The target is the DUF1292 domain-containing protein from the Terrabacteria group.

Target sequence: MKKPILTPEDELPELEHKEGCQVIEIDFRDEANEFLIITFVTIFVTLEKSGGDGYNTPNDIRLKKDIHEIEYHCFDFDGNRVIDEGGVIYKELEKIIKWEYEN

Starting binder sequence: QRVGGFRLVSIKRYRLSPDSDNTVLVARFRPDVPTDDPTVGARRRAVAVVSAKTGKLVIVVGLDGDEREVTYTTDDPEATVLAVLRAVLQ

Folding the sequences together gives this model.
Amino acid sequence: MKKPILTPEDELPELEHKEGCQVIEIDFRDEANEFLIITFVTIFVTLEKSGGDGYNTPNDIRLKKDIHEIEYHCFDFDGNRVIDEGGVIYKELEKIIKWEYEN
Amino acid sequence: QRVGGFRLVSIKRYRLSPDSDNTVLVARFRPDVPTDDPTVGARRRAVAVVSAKTGKLVIVVGLDGDEREVTYTTDDPEATVLAVLRAVLQ
Repeated sequence: MKKPILTPEDELPELEHKEGCQVIEIDFRDEANEFLIITFVTIFVTLEKSGGDGYNTPNDIRLKKDIHEIEYHCFDFDGNRVIDEGGVIYKELEKIIKWEYEN
Repeated sequence: QRVGGFRLVSIKRYRLSPDSDNTVLVARFRPDVPTDDPTVGARRRAVAVVSAKTGKLVIVVGLDGDEREVTYTTDDPEATVLAVLRAVLQ
């Protein structure tokens, strides 16, 4: 297997401004290895208030996002299941998802 | 929409090679029953992947930290997915 380079198939989803568990669905393509990666990401979201007095200065509401789980399934371009031996695809996938969603 | 205790969430079509008619359909399913435990809810899913070129259907079902994979060659992928998902949730 060549070093994975994962490209998302669609724009990455935005999280809802709601506290709790959210599951997002992200698909990636690896053109060089000819893989399709079907991914579910479970994210715990907390709304944190900071700043503002609630009178003259609006409250600043920020999402705190923690990646709880990344479930993924790899397929080749003929639709056959591919085993990610050694977690090589997972490591690249985790980097991308943490960069985009975790704070 | 509902398939044996799973709800269809999305269907996506991917054209995987410009030089061929390799098209893969990806159908995603989630359990019809909500759960209060976010880790359990997140692990109860199914994915069905169908190759238009070969008629090969792969179904992966995630249940409570376990994965089950079955493969079929079928001329009726929708009916096969229905049957498999119903059997898994018994």

Every complex described here is a model, and every binding outcome is a prediction drawn from those models rather than a measurement.

The first mutant is p.Lys12Leu/p.Glu67Gln/p.Glu69Arg. Binder Lys12 forms a salt bridge with target Asp10, and both binder glutamates pair with target Arg81. What these mutations do, basically, is sharply reduce predicted binding. The model finds no reliable placement, plausibly because the ion pairs are gone and an arginine would face another arginine. The starting binder remains the template, the design on which the next mutant is built.

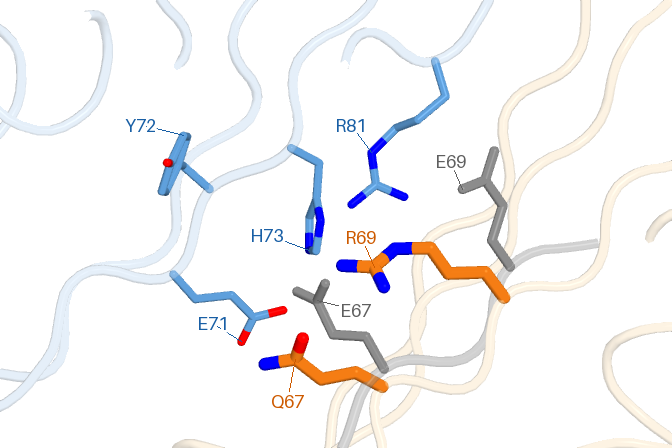
The p.Glu67Gln/p.Glu69Arg mutations laid onto the earlier pose, with old side chains gray, new ones orange, and target Glu71, Tyr72, His73 and Arg81 blue. Only one of the repeated predictions is pictured each time, with dashes for its possible hydrogen bonds; the discussion ignores those that don't recur across predictions.

In p.Arg15Lys/p.Thr23Val, the original Arg15 hydrogen-bonds through its backbone to target Arg29, while binder Thr23 has no consistent partner. The predicted outcome for engagement of the target is a loss. The docking becomes uncertain, which the contacts don't explain, since lysine offers the same backbone.

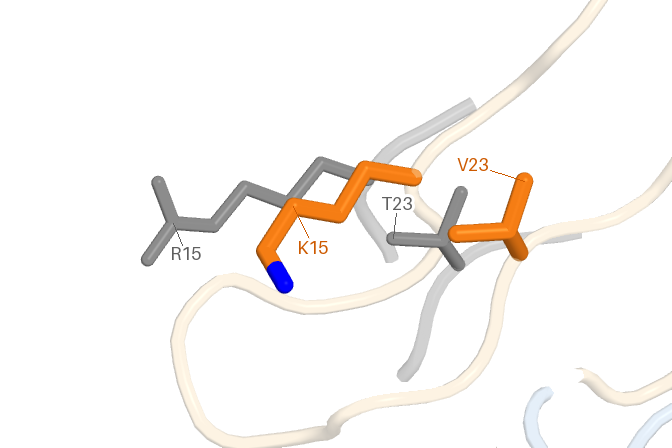
The p.Arg15Lys/p.Thr23Val mutations, with no target residue near enough to draw.

Next, p.Asn22His/p.Val47Leu replaces a loop asparagine that grazes target Phe77 and Asp78, and a strand 3 valine resting against target Ile38 and Phe40. Computationally, this binder binds far less favorably than the template. No dependable pose emerges. Leucine is larger and less suited to a strand than valine, so it may fit poorly, though the histidine could also contribute.

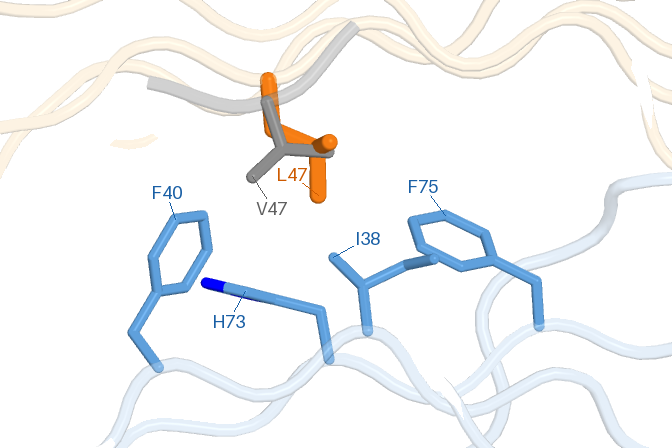
The p.Val47Leu mutation beside target Ile38, Phe40, His73 and Phe75.

The mutant p.Asn22Leu/p.Val24Phe changes the same asparagine along with a strand 2 valine that brushes target Leu36 and Gly79. What the pair does is reduce expected binding. The complex is no longer well defined; perhaps this edge of the interface has little room for more hydrophobic bulk.

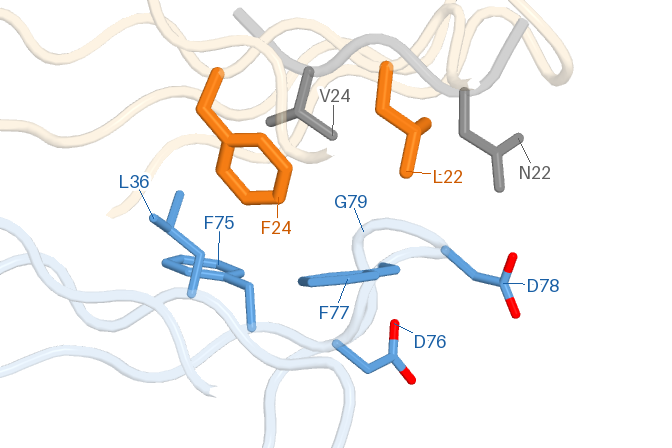
The p.Asn22Leu/p.Val24Phe mutations near target Leu36, Phe77, Asp78 and Gly79.

With p.Lys53Arg/p.Gly62Lys, we start from a loop lysine that only just reaches target Asp78 and a strand 4 glycine with no lasting contact. The outcome for modeled engagement is an improvement, and this becomes the template. Binder Arg53 now forms a salt bridge with target Asp78, and binder Lys62 with target Glu69 and Glu71. Both put positive charge beside target acids, which probably explains the gain, although their shares can't be separated.

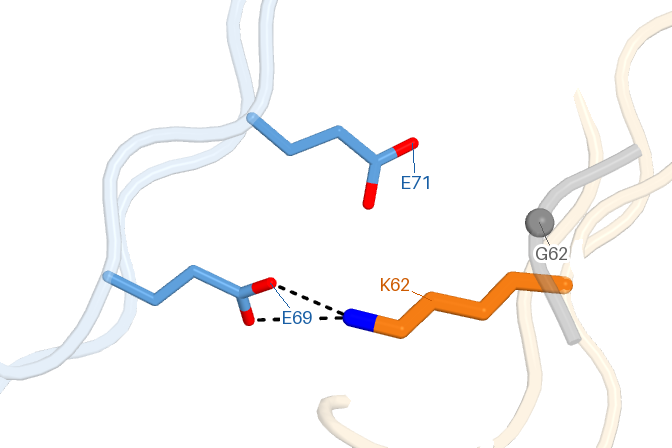
The p.Gly62Lys mutation with target Glu69 and Glu71.

On strand 1, p.Tyr14Leu/p.Arg15Lys revisits position 15 and replaces a tyrosine that lies against target Glu9, Asp27 and Leu36, hydrogen-bonding to the aspartate. In the calculation, the mutant binds less well than the template. Binder Lys15 keeps the backbone bond, but Leu14 loses touch with target Asp27. The missing ring and hydroxyl may be the cost, even though binder Lys12 picks up that aspartate.

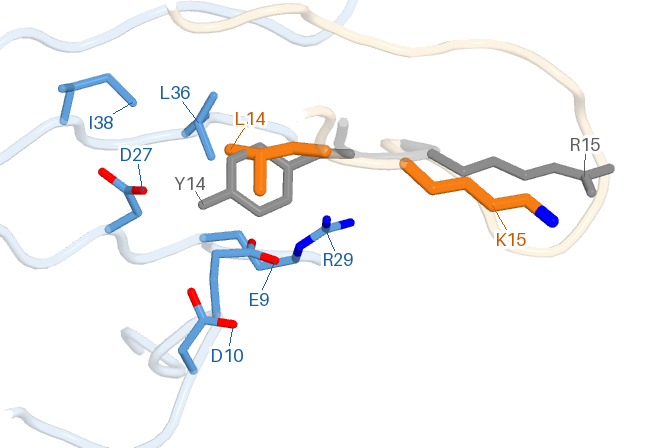
The p.Tyr14Leu/p.Arg15Lys mutations among target Glu9, Asp27, Arg29 and Leu36.

Then comes p.Val47Phe/p.Val60Gly/p.Lys62Glu. The valines touch target Phe40 and His73 respectively, and the lysine pairs with target Glu69 and Glu71. The basic effect is to lower predicted binding. Binder Phe47 spreads across target Ile38, Phe40, His73 and Phe75, but the glycine holds nothing and the new glutamate sits near target Glu71. The charge reversal and lost valine likely outweigh any benefit from the ring.

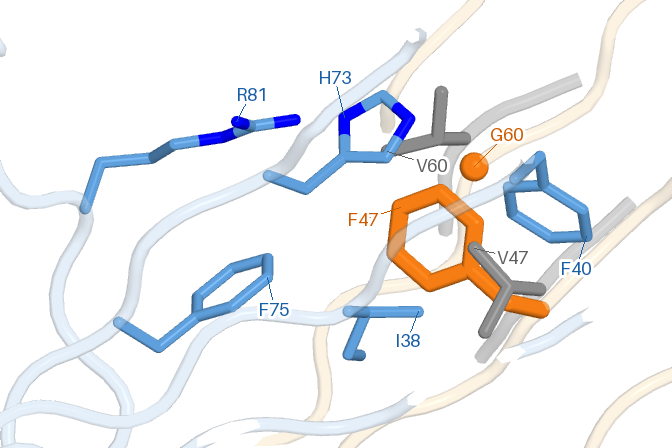
The p.Val47Phe/p.Val60Gly mutations facing target Ile38, Phe40, His73 and Phe75.

In p.Arg28Glu/p.Arg45Thr/p.Glu67Pro, both original arginines lean on target Phe40. Binder Arg28 also pairs with target Glu25 and Asp27 and bonds to the target's Thr39 backbone. Binder Arg45 pairs with target Glu69 and Glu71, the latter close to binder Glu67. The predicted result for engagement is a heavy loss. No convincing pose survives, probably because an acidic surface loses its counter-charges and meets another acid; proline may also disturb strand 5.

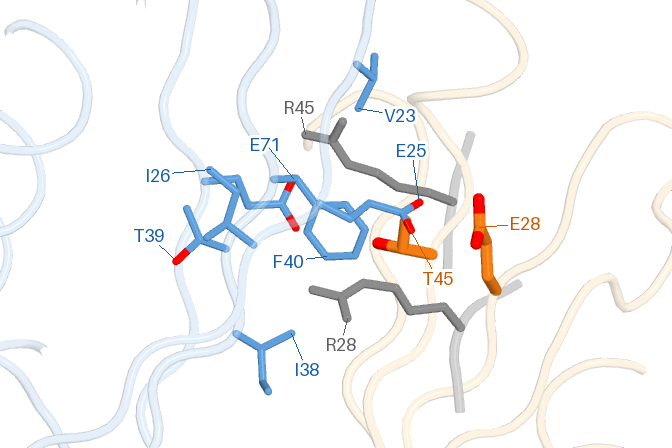
The p.Arg28Glu/p.Arg45Thr mutations laid onto the earlier pose, with target Glu25, Thr39, Phe40 and Glu71.

The mutant p.Tyr14Met/p.Leu16Trp/p.Glu69Val alters the tyrosine bonded to target Asp27, a loop leucine on target Phe77, and the binder glutamate paired with target Arg81. Computationally, it binds much worse than the template. The tryptophan reaches target Leu36, Phe75, Phe77 and Gly79, while the methionine and valine keep their packing but lose the hydrogen bond and salt bridge. Bonds to the target's Asp78 backbone go too. Broader hydrophobic contact apparently doesn't replace these polar interactions.

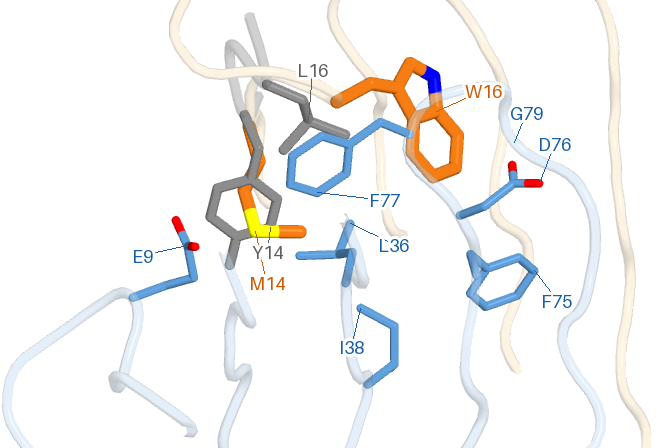
The p.Tyr14Met/p.Leu16Trp mutations against target Glu9, Leu36, Phe75 and Phe77.

Next, p.Arg45Ala/p.Glu67Pro removes the arginine spanning target Phe40, Glu69 and Glu71, and the glutamate near that last acid. What this does is weaken modeled binding. The alanine hardly reaches target Phe40, and the proline settles against target Glu71 and His73. Relieving a like-charge contact seems insufficient to pay for the lost salt bridges and any strain from proline.

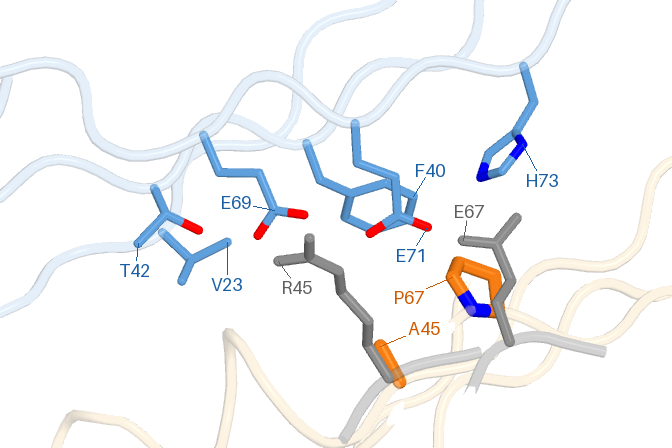
The p.Arg45Ala/p.Glu67Pro mutations with target Phe40, Glu69, Glu71 and His73.

In p.Leu16Val/p.Arg45Leu, the same arginine changes together with the leucine on target Phe77. The outcome for expected engagement is a large loss. Binder Val16 still touches that ring, and binder Leu45 lies against target Phe40 and Glu71 without any ion pairing. As with threonine and alanine, the missing charge at position 45 is a likely contributor, though each came with other mutations.

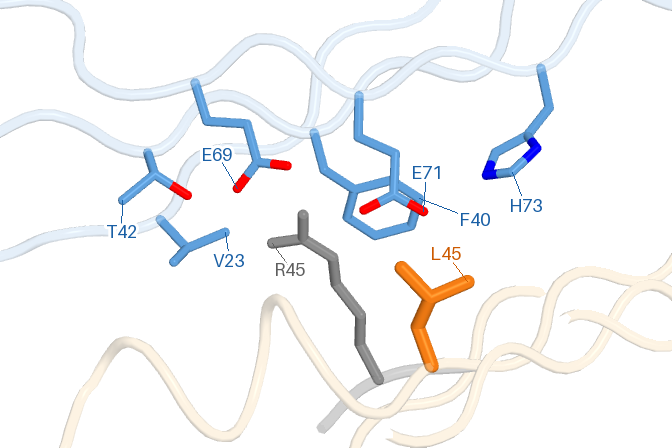
The p.Arg45Leu mutation beside target Phe40, Thr42, Glu69 and Glu71.

The mutant p.Asn22Glu/p.Val50Phe replaces the asparagine skimming target Phe77 and Asp78, and a strand 3 valine with no regular target contact. The binder carrying them is computed to bind more favorably than the template, and takes its place. Neither new side chain engages the target consistently, so the effect may be indirect. Binder Leu16 gains a backbone bond to target Arg29, binder Val49 reaches target Ile38, and binder Ser51 shifts its hydrogen bond from the backbone of target Asp78 to that of Phe77.

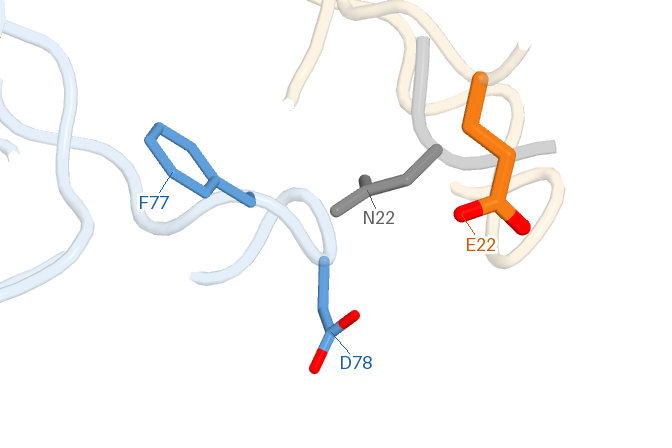
The p.Asn22Glu mutation near target Phe77 and Asp78.

With p.Arg30Leu/p.Arg53Lys, the arginines being replaced pair with target Glu25 and Asp78 respectively. What these mutations do, basically, is cut predicted binding steeply. Binder Lys53 keeps its salt bridge, whereas Leu30 has no stable contact. That points toward the lost charge on strand 2, although binder Ser51 also loses its hold on the target, so the lysine may matter too.

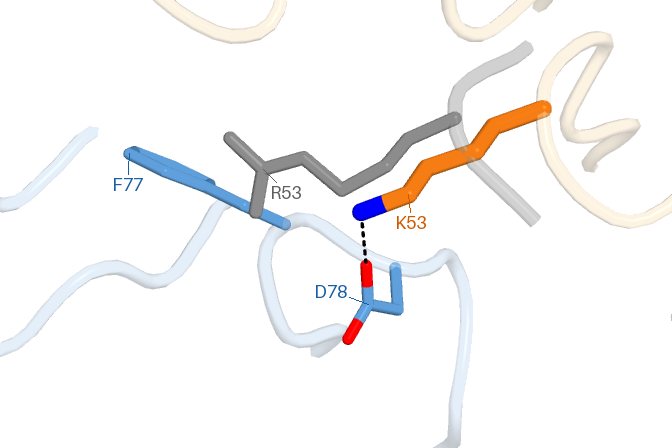
The p.Arg53Lys mutation with target Phe77 and Asp78.

In p.Pro38Leu/p.Val49Ala, the loop proline originally touches target Cys21, and the valine sits on target Ile38 and Phe75. The computed outcome for engagement is a loss. The leucine finds no steady partner, and the alanine retains only target Phe75. Thinner hydrophobic packing at either site could account for it.

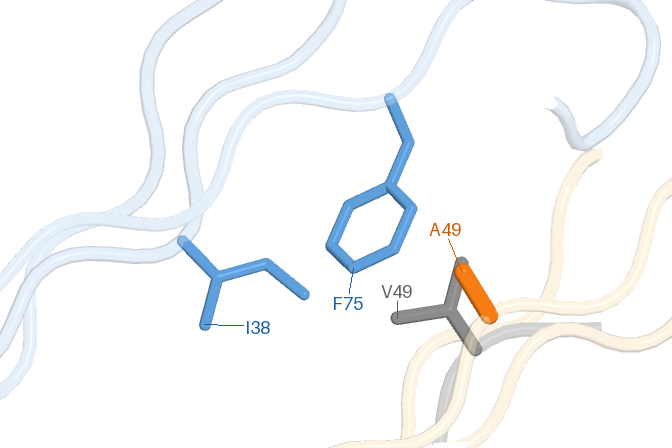
The p.Val49Ala mutation facing target Ile38 and Phe75.

Next is p.Tyr14Arg/p.Val58Thr/p.Val60Arg. Besides the tyrosine bonded to target Asp27, it changes strand 4, where binder Val58 rests on target Phe75 and binder Val60 lightly contacts target His73, Phe75 and Arg81. In the model, this mutant compares very unfavorably with the template. It can't be placed with confidence. Losing the tyrosine would fit the earlier results, but this mutant alone can't assign the cause.

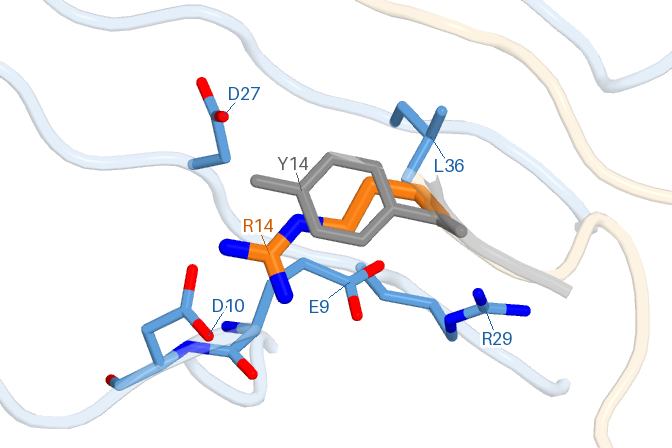
The p.Tyr14Arg mutation laid onto the earlier pose, with target Glu9, Asp10, Asp27 and Leu36.

The mutant p.Arg13Val/p.Val58Thr/p.Val60Arg combines the same strand 4 mutations with replacement of a strand 1 arginine that has no persistent target contact. What this combination does is boost predicted binding, making it the new template. Binder Thr58 stays on target Phe75, and binder Arg60 lies against target His73 despite the nearby positive charge of target Arg81. Binder Val13 stays off the target but might stabilize its strand. The source of the gain is unclear, though the comparison casts suspicion on p.Tyr14Arg in the previous mutant.

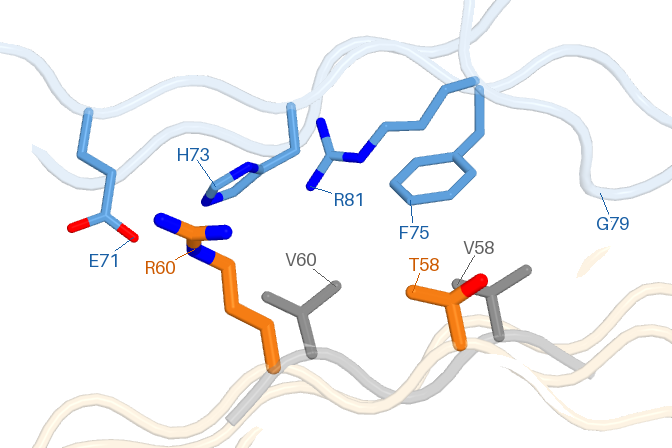
The p.Val58Thr/p.Val60Arg mutations beside target His73, Phe75 and Arg81.

In p.Tyr14Arg/p.Arg15Lys, the residues replaced are again those hydrogen-bonded to target Asp27 and Arg29. The outcome for predicted engagement is a loss. Binder Arg14 forms salt bridges with target Glu9, Asp10 and Asp27, and binder Lys15 keeps the backbone bond. However, the pose shifts, and binder Lys12 leaves target Asp10 for Glu25 and Asp27. Matching charge apparently doesn't reproduce the tyrosine's fit.

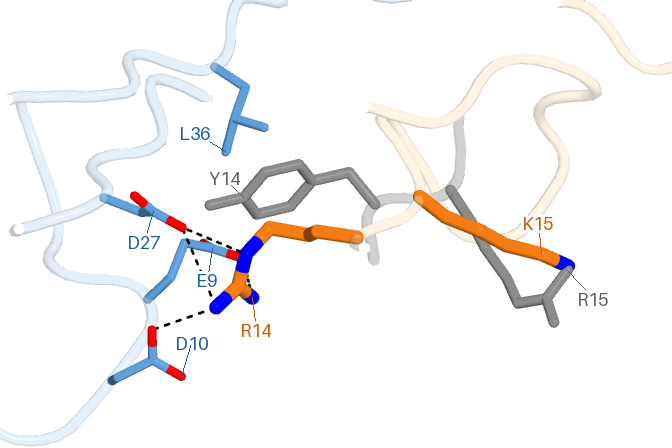
The p.Tyr14Arg/p.Arg15Lys mutations, with the old binder laid onto the new pose beside target Glu9, Asp10, Asp27 and Leu36.

Then p.Arg45Lys/p.Arg53Ala changes the arginine on target Phe40 and Glu71 and the one paired with target Asp78. Computationally, this binder binds far less well than the template. No trustworthy pose is found. Alanine can't form a salt bridge, and lysine may not reproduce arginine's reach and flat guanidinium group, so either could be responsible.

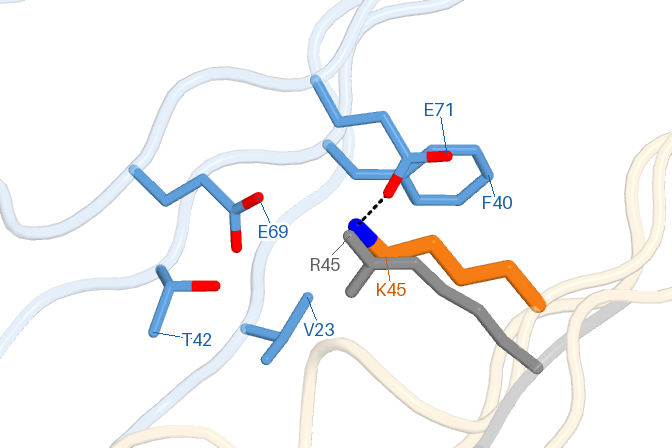
The p.Arg45Lys mutation near target Phe40, Thr42, Glu69 and Glu71.

The mutant p.Tyr14Arg/p.Arg15Lys/p.Thr23Ser again replaces the partners of target Asp27 and Arg29, plus a strand 2 threonine without a regular contact. What it does, basically, is greatly reduce expected binding. Binder Arg14 pairs with target Asp10 and Asp27, and the lysine keeps its backbone bond, but binder Val24 comes off target Phe77. The serine has no steady contact, yet is the only difference from the milder p.Tyr14Arg/p.Arg15Lys result. In this background, threonine may support the strand better.

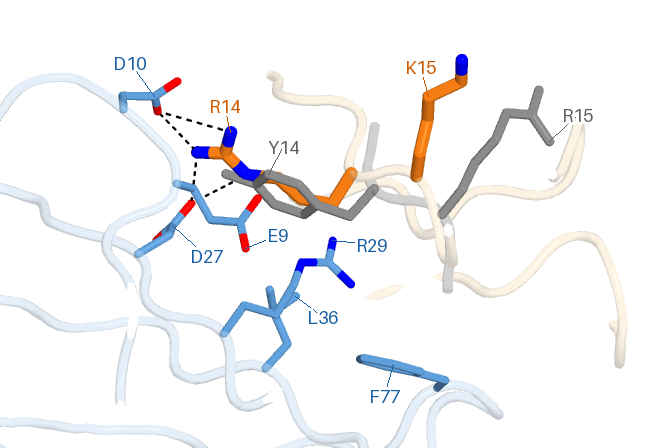
The p.Tyr14Arg/p.Arg15Lys mutations with target Asp10, Asp27, Arg29 and Phe77.

The best design overall is the template carrying p.Arg13Val/p.Asn22Glu/p.Val50Phe/p.Lys53Arg/p.Val58Thr/p.Val60Arg/p.Gly62Lys. It is predicted to bind far better than the starting binder, with a confidently modeled interface.

Final binder sequence: QRVGGFRLVSIKVYRLSPDSDETVLVARFRPDVPTDDPTVGARRRAVAVFSARTGKLTIRVKLDGDEREVTYTTDDPEATVLAVLRAVLQ

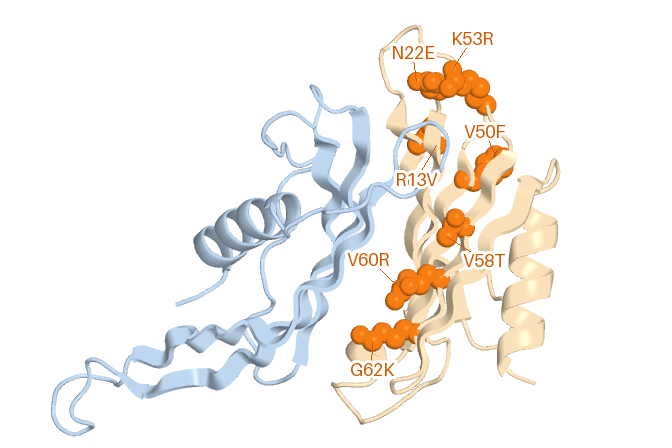
The whole final complex, with the target pale blue, the binder pale orange, and side chains that differ from the start as orange spheres.

The predictions favor a binder that meets this target's acids with well-placed positive charges. Binder Lys12 pairs with target Asp10, binder Arg28 and Arg30 with target Asp27 and Glu25, binder Arg45 and Lys62 with the target's Glu69 and Glu71 patch, and binder Arg53 with target Asp78. Target Arg81 is met by an acid, binder Glu69.

For packing, the models favor binder Tyr14, which combines a ring with a hydrogen bond to target Asp27. Modest side chains at binder Leu16, Val24, Val26, Val49 and Thr58 cover target Leu36, Ile38, Phe75 and Phe77, while binder Arg28, Arg45 and Arg60 lie along target Phe40 and His73.

Because the mutations came in groups, individual preferences remain inferences. On that basis, the predictions argue against removing or reversing the paired charges, replacing binder Tyr14 or Arg45, shrinking binder Val49, or trading polar bonds for hydrophobic bulk.